A minibinder for phenol hydroxylase subunit P4

Our starting design is a 65-residue minibinder that lays the face of a four-stranded sheet against phenol hydroxylase subunit P4 from Actinomycetes. Every structure and outcome here is computed, and none is measured.

The target sequence: MAVKALYDYDFPSADRAELFGDDQLVYVHWEGNPLFCSAACFRVPKALGFGEFVETVVGPWAASDPDFDPTAVRDWRVNGRPLDGSAEAPLTELGIGHKALLQFTA

The starting binder: GRVYRFRIPLKKGRFLNAVARETKSGSYVLAVHFFKNFGYDVKLFDTFDDVIDFIDDEPDFFDNQ

A model of the two together, with the target as the first chain:
């Protein structure tokens, strides 16, 4: 809850978008893998392509589970809705903004 | 495979959650969940006893992560 100071200001969140400049936070949840029961959080450039994000950020993290098969990654969702658009598009063009929740199965 | 859940006690009444599972090759993977940053430290072990030994023998390691 907001804490009032001398002038009716709310306390700004520690993860608000302006703190990250050209970067953003993205949460990724690998559904159905109890090893990673909550979403992982990554700081990534806003302009990063989705395919590059998957290959260079999600993949290395997911590969820490030795049973990970990158060819089985599917069913991407963005904030609960199926991913809609080109997998080559930048994250922001796919609706993947600051603190977005991505989910996949594998 | 069977999933094993742990609460790893830290100083001042804090704790971390961790989950282990046997892999397809018969080893064990352990993910330690750092609540504050949504991060994981993932380690592999040959046996379940090695997982237990790591959790029991390395409390200061977890405080330094």
């Amino acid at each position: 809850m907001a804490v009032k100071a001398l002038y009716d200001y709310d306390f700004p969140s520690a993860d608000r978008a302006e703190l990250f400049g050209d970067d953003q936070l993205v949460y990724v949840h690998w559904e159905g893998n109890p090893l990673f029961c909550s979403a992982a959080c990554f700081r990534v450039p806003k302009a990063l392509g989705f395919g590059e994000f998957v290959e260079t950020v999600v993949g290395p993290w997911a590969a820490s589970d030795p049973d990970f098969d990158p060819t089985a990654v599917r069913d991407w969702r963005v904030n609960g809705r199926p991913l809609d658009g080109s997998a080559e598009a930048p994250l922001t063009e796919l609706g993947i903004g600051h603190k977005a929740l991505l989910q996949f199965t594998a | 495979g069977r999933v094993y859940r742990f609460r790893i006690p830290l100083k001042k009444g804090r704790f971390l959650n961790a989950v282990a599972r046997e892999t397809k090759s018969g080893s064990y993977v352990l993910a330690v969940h750092f609540f504050k940053n949504f991060g994981y430290d993932v380690k592999l072990f040959d046996t379940f006893d090695d997982v237990i030994d790591f959790i029991d023998d390395e409390p200061d390691f977890f405080d330094n992560q």

The binder's V3 rests on target P34, while its V19, V29 and A31 gather around target L35. Binder R21 forms salt bridges with target D65 and D67, binder K24 also meets that D67, and the binder's T23, V29 and L44 cover target P66. Along the fourth strand, F38 lies against target Y27 and C41, Y40 against target F36 and S38, and V42 against target F36 and S64. Substitutions are always in the binder, and each mutant is built on, and judged against, the best design so far, the current lead.

Begin with V3D+K24N+A31V. V3 touches target P34, K24 hydrogen-bonds through its backbone to target D67, and A31 touches target L35. Does this mutant improve predicted binding? No, it is a step back, and no reliable pose emerges. A charge beside the nonpolar proline may be costly, but the three substitutions cannot be separated.

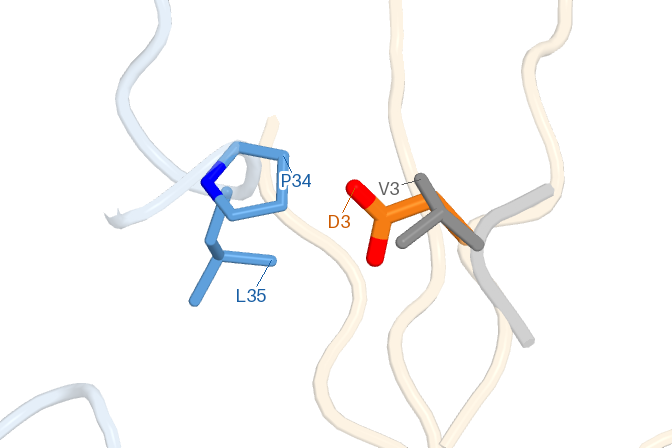
V3D laid onto the earlier pose, with the old side chain gray, the new one orange, and target P34 and L35 blue. Only one of the repeated predictions is pictured each time, with dashes for its possible hydrogen bonds; only those that persist from model to model count as bonds in the text.

Take K24N+H33N+F38M. K24 meets target D67, H33 grazes target C37, and F38 lies against target Y27 and C41. Is binding preserved? No, it is predicted to fall. The mutant cannot be placed with confidence, so there are no new contacts to explain the loss.

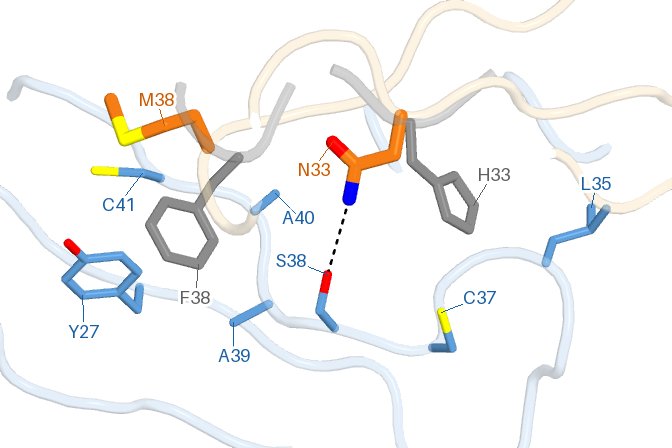
F38M and H33N near target Y27, L35 and C37 through C41.

Now try V3Y, replacing the first-strand valine that rests on target P34. Can you tell how predicted binding shifts, if at all? It shifts sharply upward, and this becomes the current lead. The tyrosine reaches both P34 and L35 of the target. Elsewhere, binder A31 gains contact with target F36, and binder Y40 gives up a hydrogen bond to the side chain of target S38. The broad ring probably covers this nonpolar loop more fully than valine can.

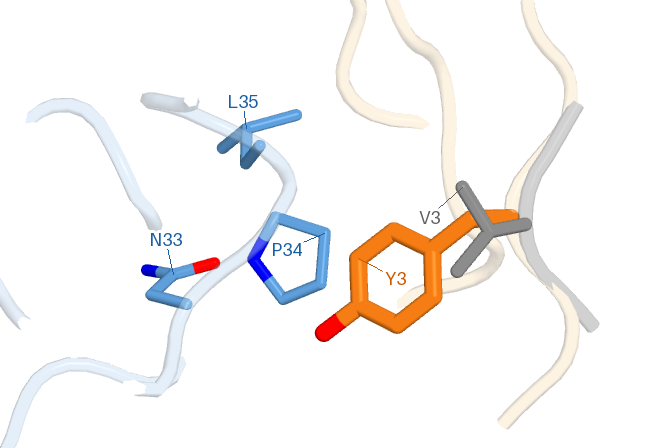
V3Y beside target N33, P34 and L35.

In L16V+H33D+F38Q, L16 has no lasting target contact, H33 brushes target S38 and A39, and F38 lies against target Y27 and C41, pairing backbones with the latter. True or false: predicted binding changes very little? False; it deteriorates. Binder D33 and Y40 hydrogen-bond to target S38, but Q38 trades the old contacts for one with target F42. Losing the backbone pairing may outweigh the new bonds.

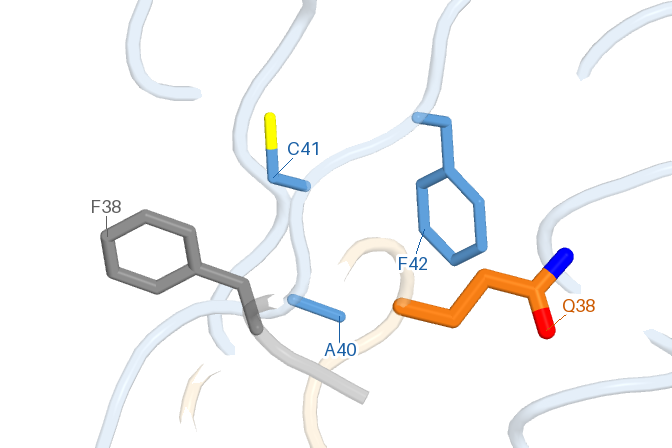
F38Q near target A40, C41 and F42, with the old binder laid onto the new pose.

L44, on the fourth strand, leans on target P66. How does L44S change predicted affinity? It probably lowers it. Serine only skims the proline, and binder F38 comes away from target Y27. A small polar side chain seems unable to replace the leucine's packing in this setting.

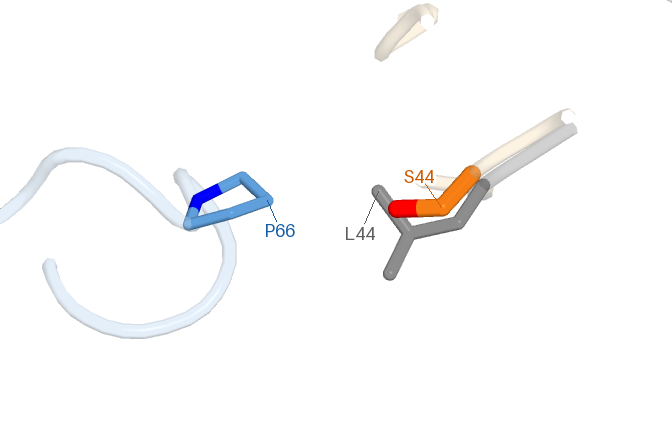
L44S beside target P66.

D41 sits on the same strand with no consistent target contact. Is D41T an improvement? No, modelled binding regresses. Threonine has no consistent contact either, so the contacts leave this result unexplained.

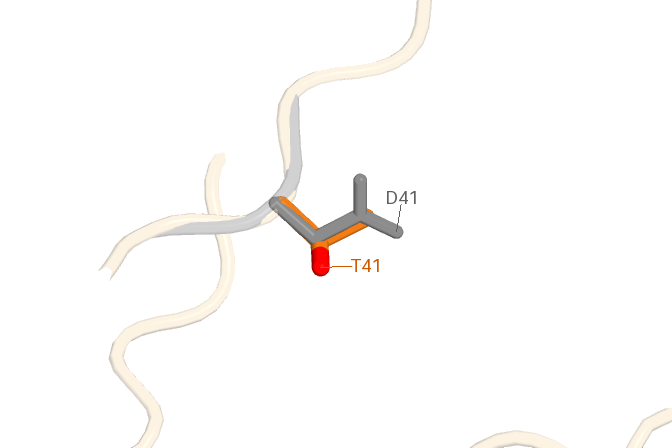
D41T, with no target residue near enough to draw.

Consider K12S+R21K+F38Q. K12 is a loop residue without a regular partner, R21 pairs with target D65 and D67, and F38 meets target Y27 and C41. Does predicted binding hold up? No, it is greatly reduced. With no trustworthy pose, we cannot assign the loss to any one substitution.

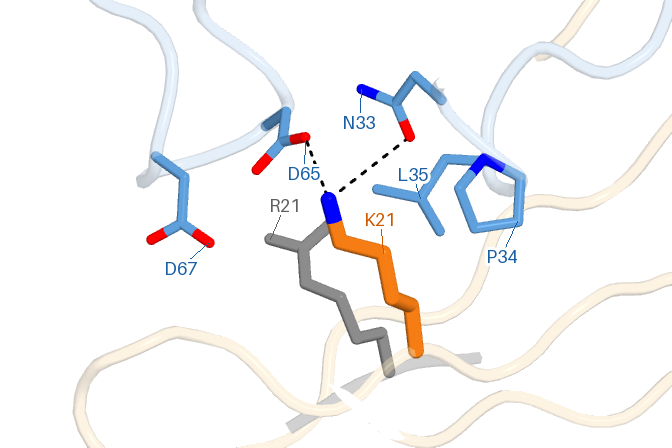
R21K among target N33, P34, L35, D65 and D67.

R21K+D41T+L44S changes that same salt-bridging arginine, the unengaged aspartate, and the leucine on target P66. Which way does binding move, if it moves? It is predicted to rise, and all three substitutions join V3Y in the current lead. K21 keeps both salt bridges and also lies against target L35, while T41 and S44 make no lasting contact. Binder Y40 gains target W61, and binder F38 loses target Y27. Lysine may suit a spot where its carbon chain can meet a leucine and its charge two aspartates, though it is not tested alone. Notice that D41T and L44S each hurt separately, yet belong to a combination that helps.

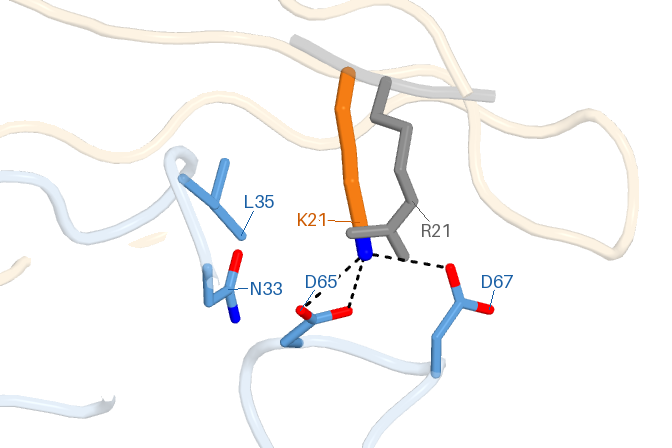
R21K with target N33, L35, D65 and D67.

Next comes L30W+F38Q. L30, on the third strand, does not engage the target, and F38 now only grazes target C41. True or false: this makes little difference? False; computed binding deteriorates badly, and the pose is uncertain. The bulky tryptophan might disturb the binder's own packing, but no contacts are available to support that idea.

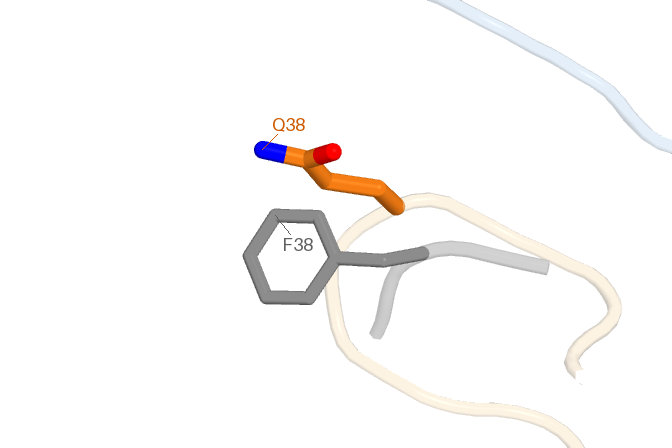
F38Q, with no target residue within drawing range.

In S25K+F38Q+F48L, neither S25 in a loop nor F48 in the helix has a regular target partner, and F38 brushes target C41. What happens to predicted affinity? It probably drops a long way. K25 and L48 remain unengaged, and Q38 still only brushes the cysteine. Binder K21 adds packing against target D65, and binder H33 and Y40 gain hydrogen bonds to target S38, none of which explains a loss. Removing F48 could weaken the binder's core.

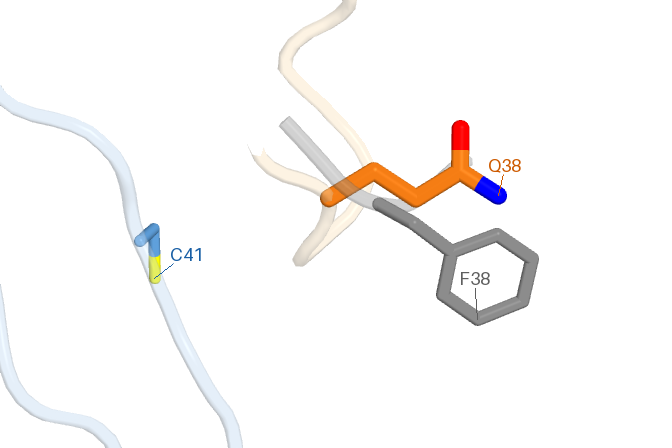
F38Q beside target C41.

Now take F38Q alone, starting from that same light touch on target C41. Does it improve binding? No, the prediction is a regression. Glutamine makes no more of the cysteine than phenylalanine does. Binder H33 and Y40 again bond to target S38, but Y40 loses target W61, suggesting that the added polar contacts do not repay the lost aromatic packing.

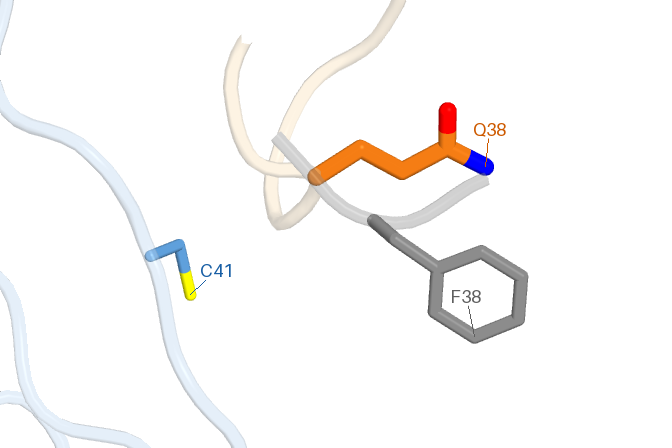
The single substitution F38Q and target C41.

L30W+G39T changes two strand residues, neither in sustained contact with the target. Is predicted binding preserved? No, it is reduced. W30 stays unengaged, T39 skims target C41, F42 and R43, and the binder shifts position. Its K21 picks up target N33 and P34, and its H33 bonds to the backbone of target L35. However, K21 loses the salt bridge to target D67, and binder Y3 and A31 lose target L35 and F36, respectively. The shift appears to cost more than it brings.

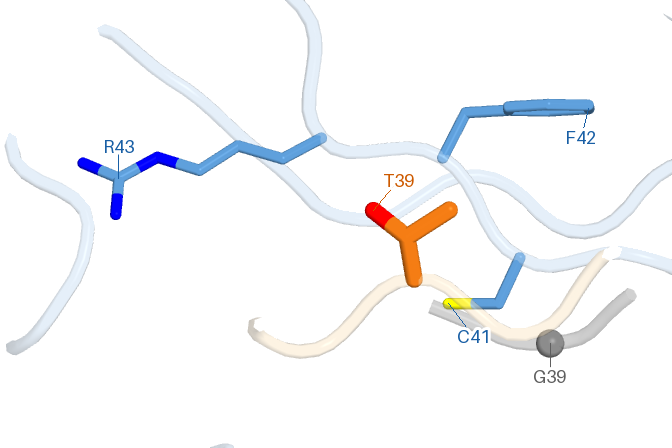
G39T near target C41, F42 and R43, with the old binder laid onto the new pose.

F38Q+G39T changes neighbors on the fourth strand: the phenylalanine grazing target C41 and the glycine with no regular partner. Can you say how binding shifts, if at all? The predicted shift is upward, and both substitutions enter the current lead. Q38 now lies against target Y27, hydrogen-bonds to it, and pairs backbones with target C41. T39 only brushes that cysteine, while binder H33 gains a bond to the backbone of target A39. Since F38Q alone hurts, the threonine makes the difference here. It favors strand geometry far more than glycine does, so it may hold the glutamine in a useful position.

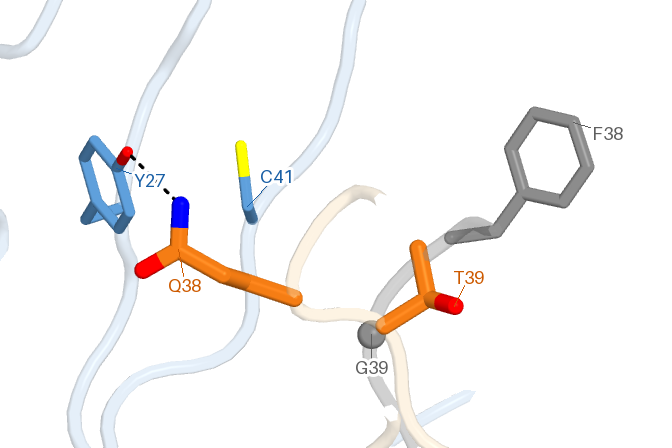
F38Q and G39T with target Y27 and C41, the old binder laid onto the new pose.

Turn to K24R+N37Y+Q38F. K24 holds target D67, N37 grazes target C41, and Q38 bonds to target Y27 and C41. True or false: predicted binding stays about the same? False; it falls steeply. R24 adds a bond to the backbone of target D67, and Y37 still only grazes the cysteine. F38 keeps the backbone pairing but loses target Y27, and binder Y40 loses target W61. Those two losses are plausible causes, though no substitution is isolated.

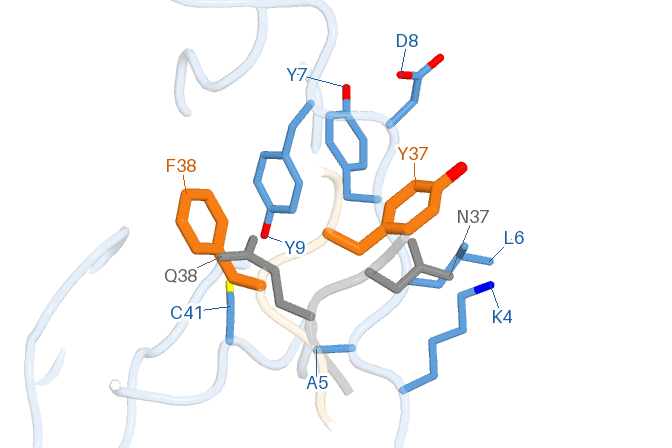
Q38F and N37Y near target K4 through Y9 and C41.

In A20V+K24R, A20 lightly touches target L35, and K24 rests on target D67, bonding to it through the backbone. How does affinity change? It is expected to decrease. V20 loses the light touch, while R24 does just what lysine does. These small differences do not clearly explain the result, although a backbone bond has little obvious need for a larger side chain.

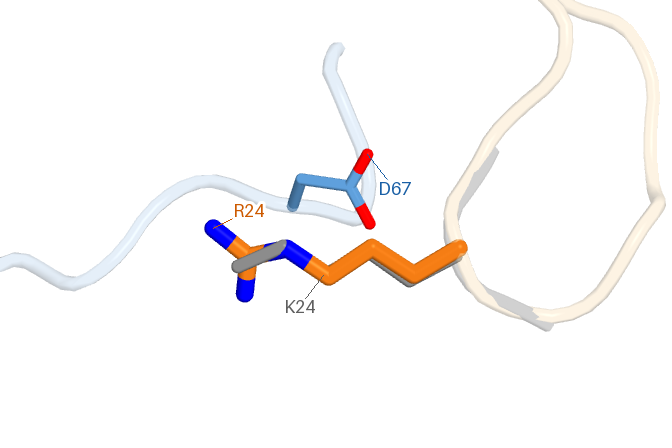
K24R beside target D67.

Look at H33Q+Y40Q. H33 sits on target S38 and bonds to the backbone of target A39. Y40 nestles among target F36, S38, A40 and W61, bonding to that serine's backbone. Is this mutant an improvement? No, it is a large regression in predicted binding, with no dependable pose. Flexible glutamines can form hydrogen bonds, but probably cannot replace the surfaces of the two rings.

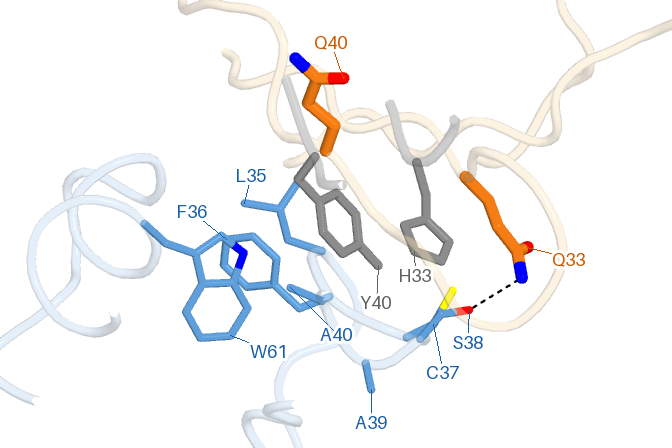
Y40Q and H33Q with target L35 through A40 and W61.

With N37V+V42I, we change the loop residue that brushes target C41 and the valine against target F36 and S64. Is binding maintained? No, it is predicted to be much weaker. V37 has no lasting contact, while I42 keeps both partners. Binder H33 moves from target S38 to target L35 and C37, and binder Y40 adds a bond to that serine. Meanwhile, binder Y3 loses target L35 and binder A31 loses target F36. The larger isoleucine may prop the surfaces apart, though the loop substitution could also be responsible.

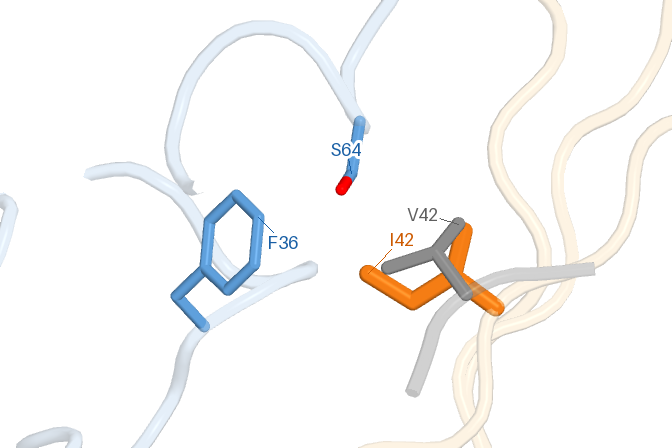
V42I against target F36 and S64.

Y40L replaces the tyrosine that meets target F36, S38, A40 and W61. Where does predicted binding go? It goes far down. Leucine keeps only target F36, and the hydrogen bond to the target backbone disappears. The pose shifts, with binder Y3, A31 and H33 losing target L35, F36 and S38, respectively. Being hydrophobic seems insufficient here: tyrosine's reach, ring and hydroxyl probably help seat the whole sheet.

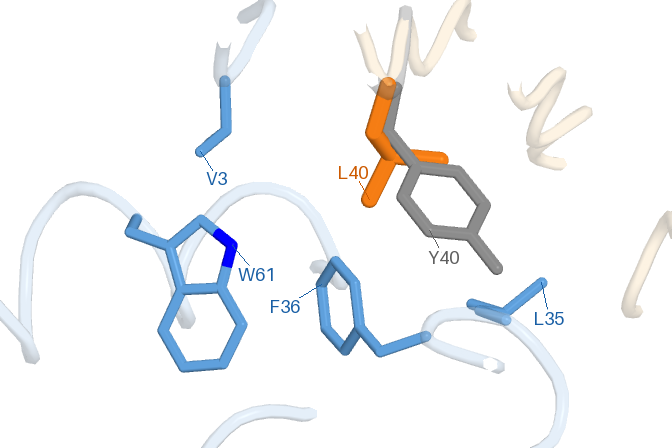
Y40L near target V3, L35, F36 and W61, with the old binder laid onto the new pose.

The best design overall is therefore V3Y+R21K+F38Q+G39T+D41T+L44S. Its predicted binding is far better than that of the starting design, and its interface is modelled with confidence.

Its sequence: GRYYRFRIPLKKGRFLNAVAKETKSGSYVLAVHFFKNQTYTVKSFDTFDDVIDFIDDEPDFFDNQ

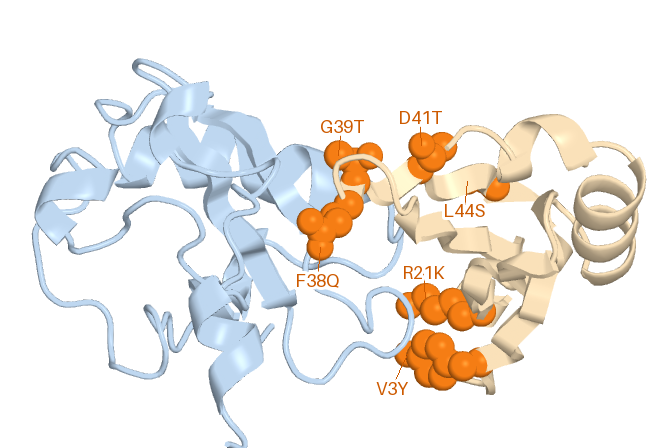
The whole final complex, with the target pale blue, the binder pale orange, and side chains that differ from the start as orange spheres.

So what does this target want from a binder? The predictions favor a sheet that covers the target's nonpolar P34, L35 and F36, using a tyrosine at binder position 3 and compact side chains at V19, V29, A31 and V42. They favor a positive charge at binder position 21 for target D65 and D67, with lysine in the best design, supported by the backbone of binder K24 on target D67 and by binder T23 and V29 on target P66. Binder position 40 calls for tyrosine, which reaches target F36 and W61 while bonding to the target backbone, and binder H33 adds another such bond nearby. At binder position 38, glutamine serves target Y27 and C41, but is favored only with threonine beside it at 39.

The predictions argue against replacing binder Y40 with a smaller, nonaromatic residue. Less firmly, because these substitutions come in groups, they discourage an acid at binder position 3 and added bulk at 30, 31 or 42. They also give no reason to chase hydrogen bonds to the side chain of target S38, which appear repeatedly in mutants that fare worse, especially when the price is packing against target L35, F36 or W61.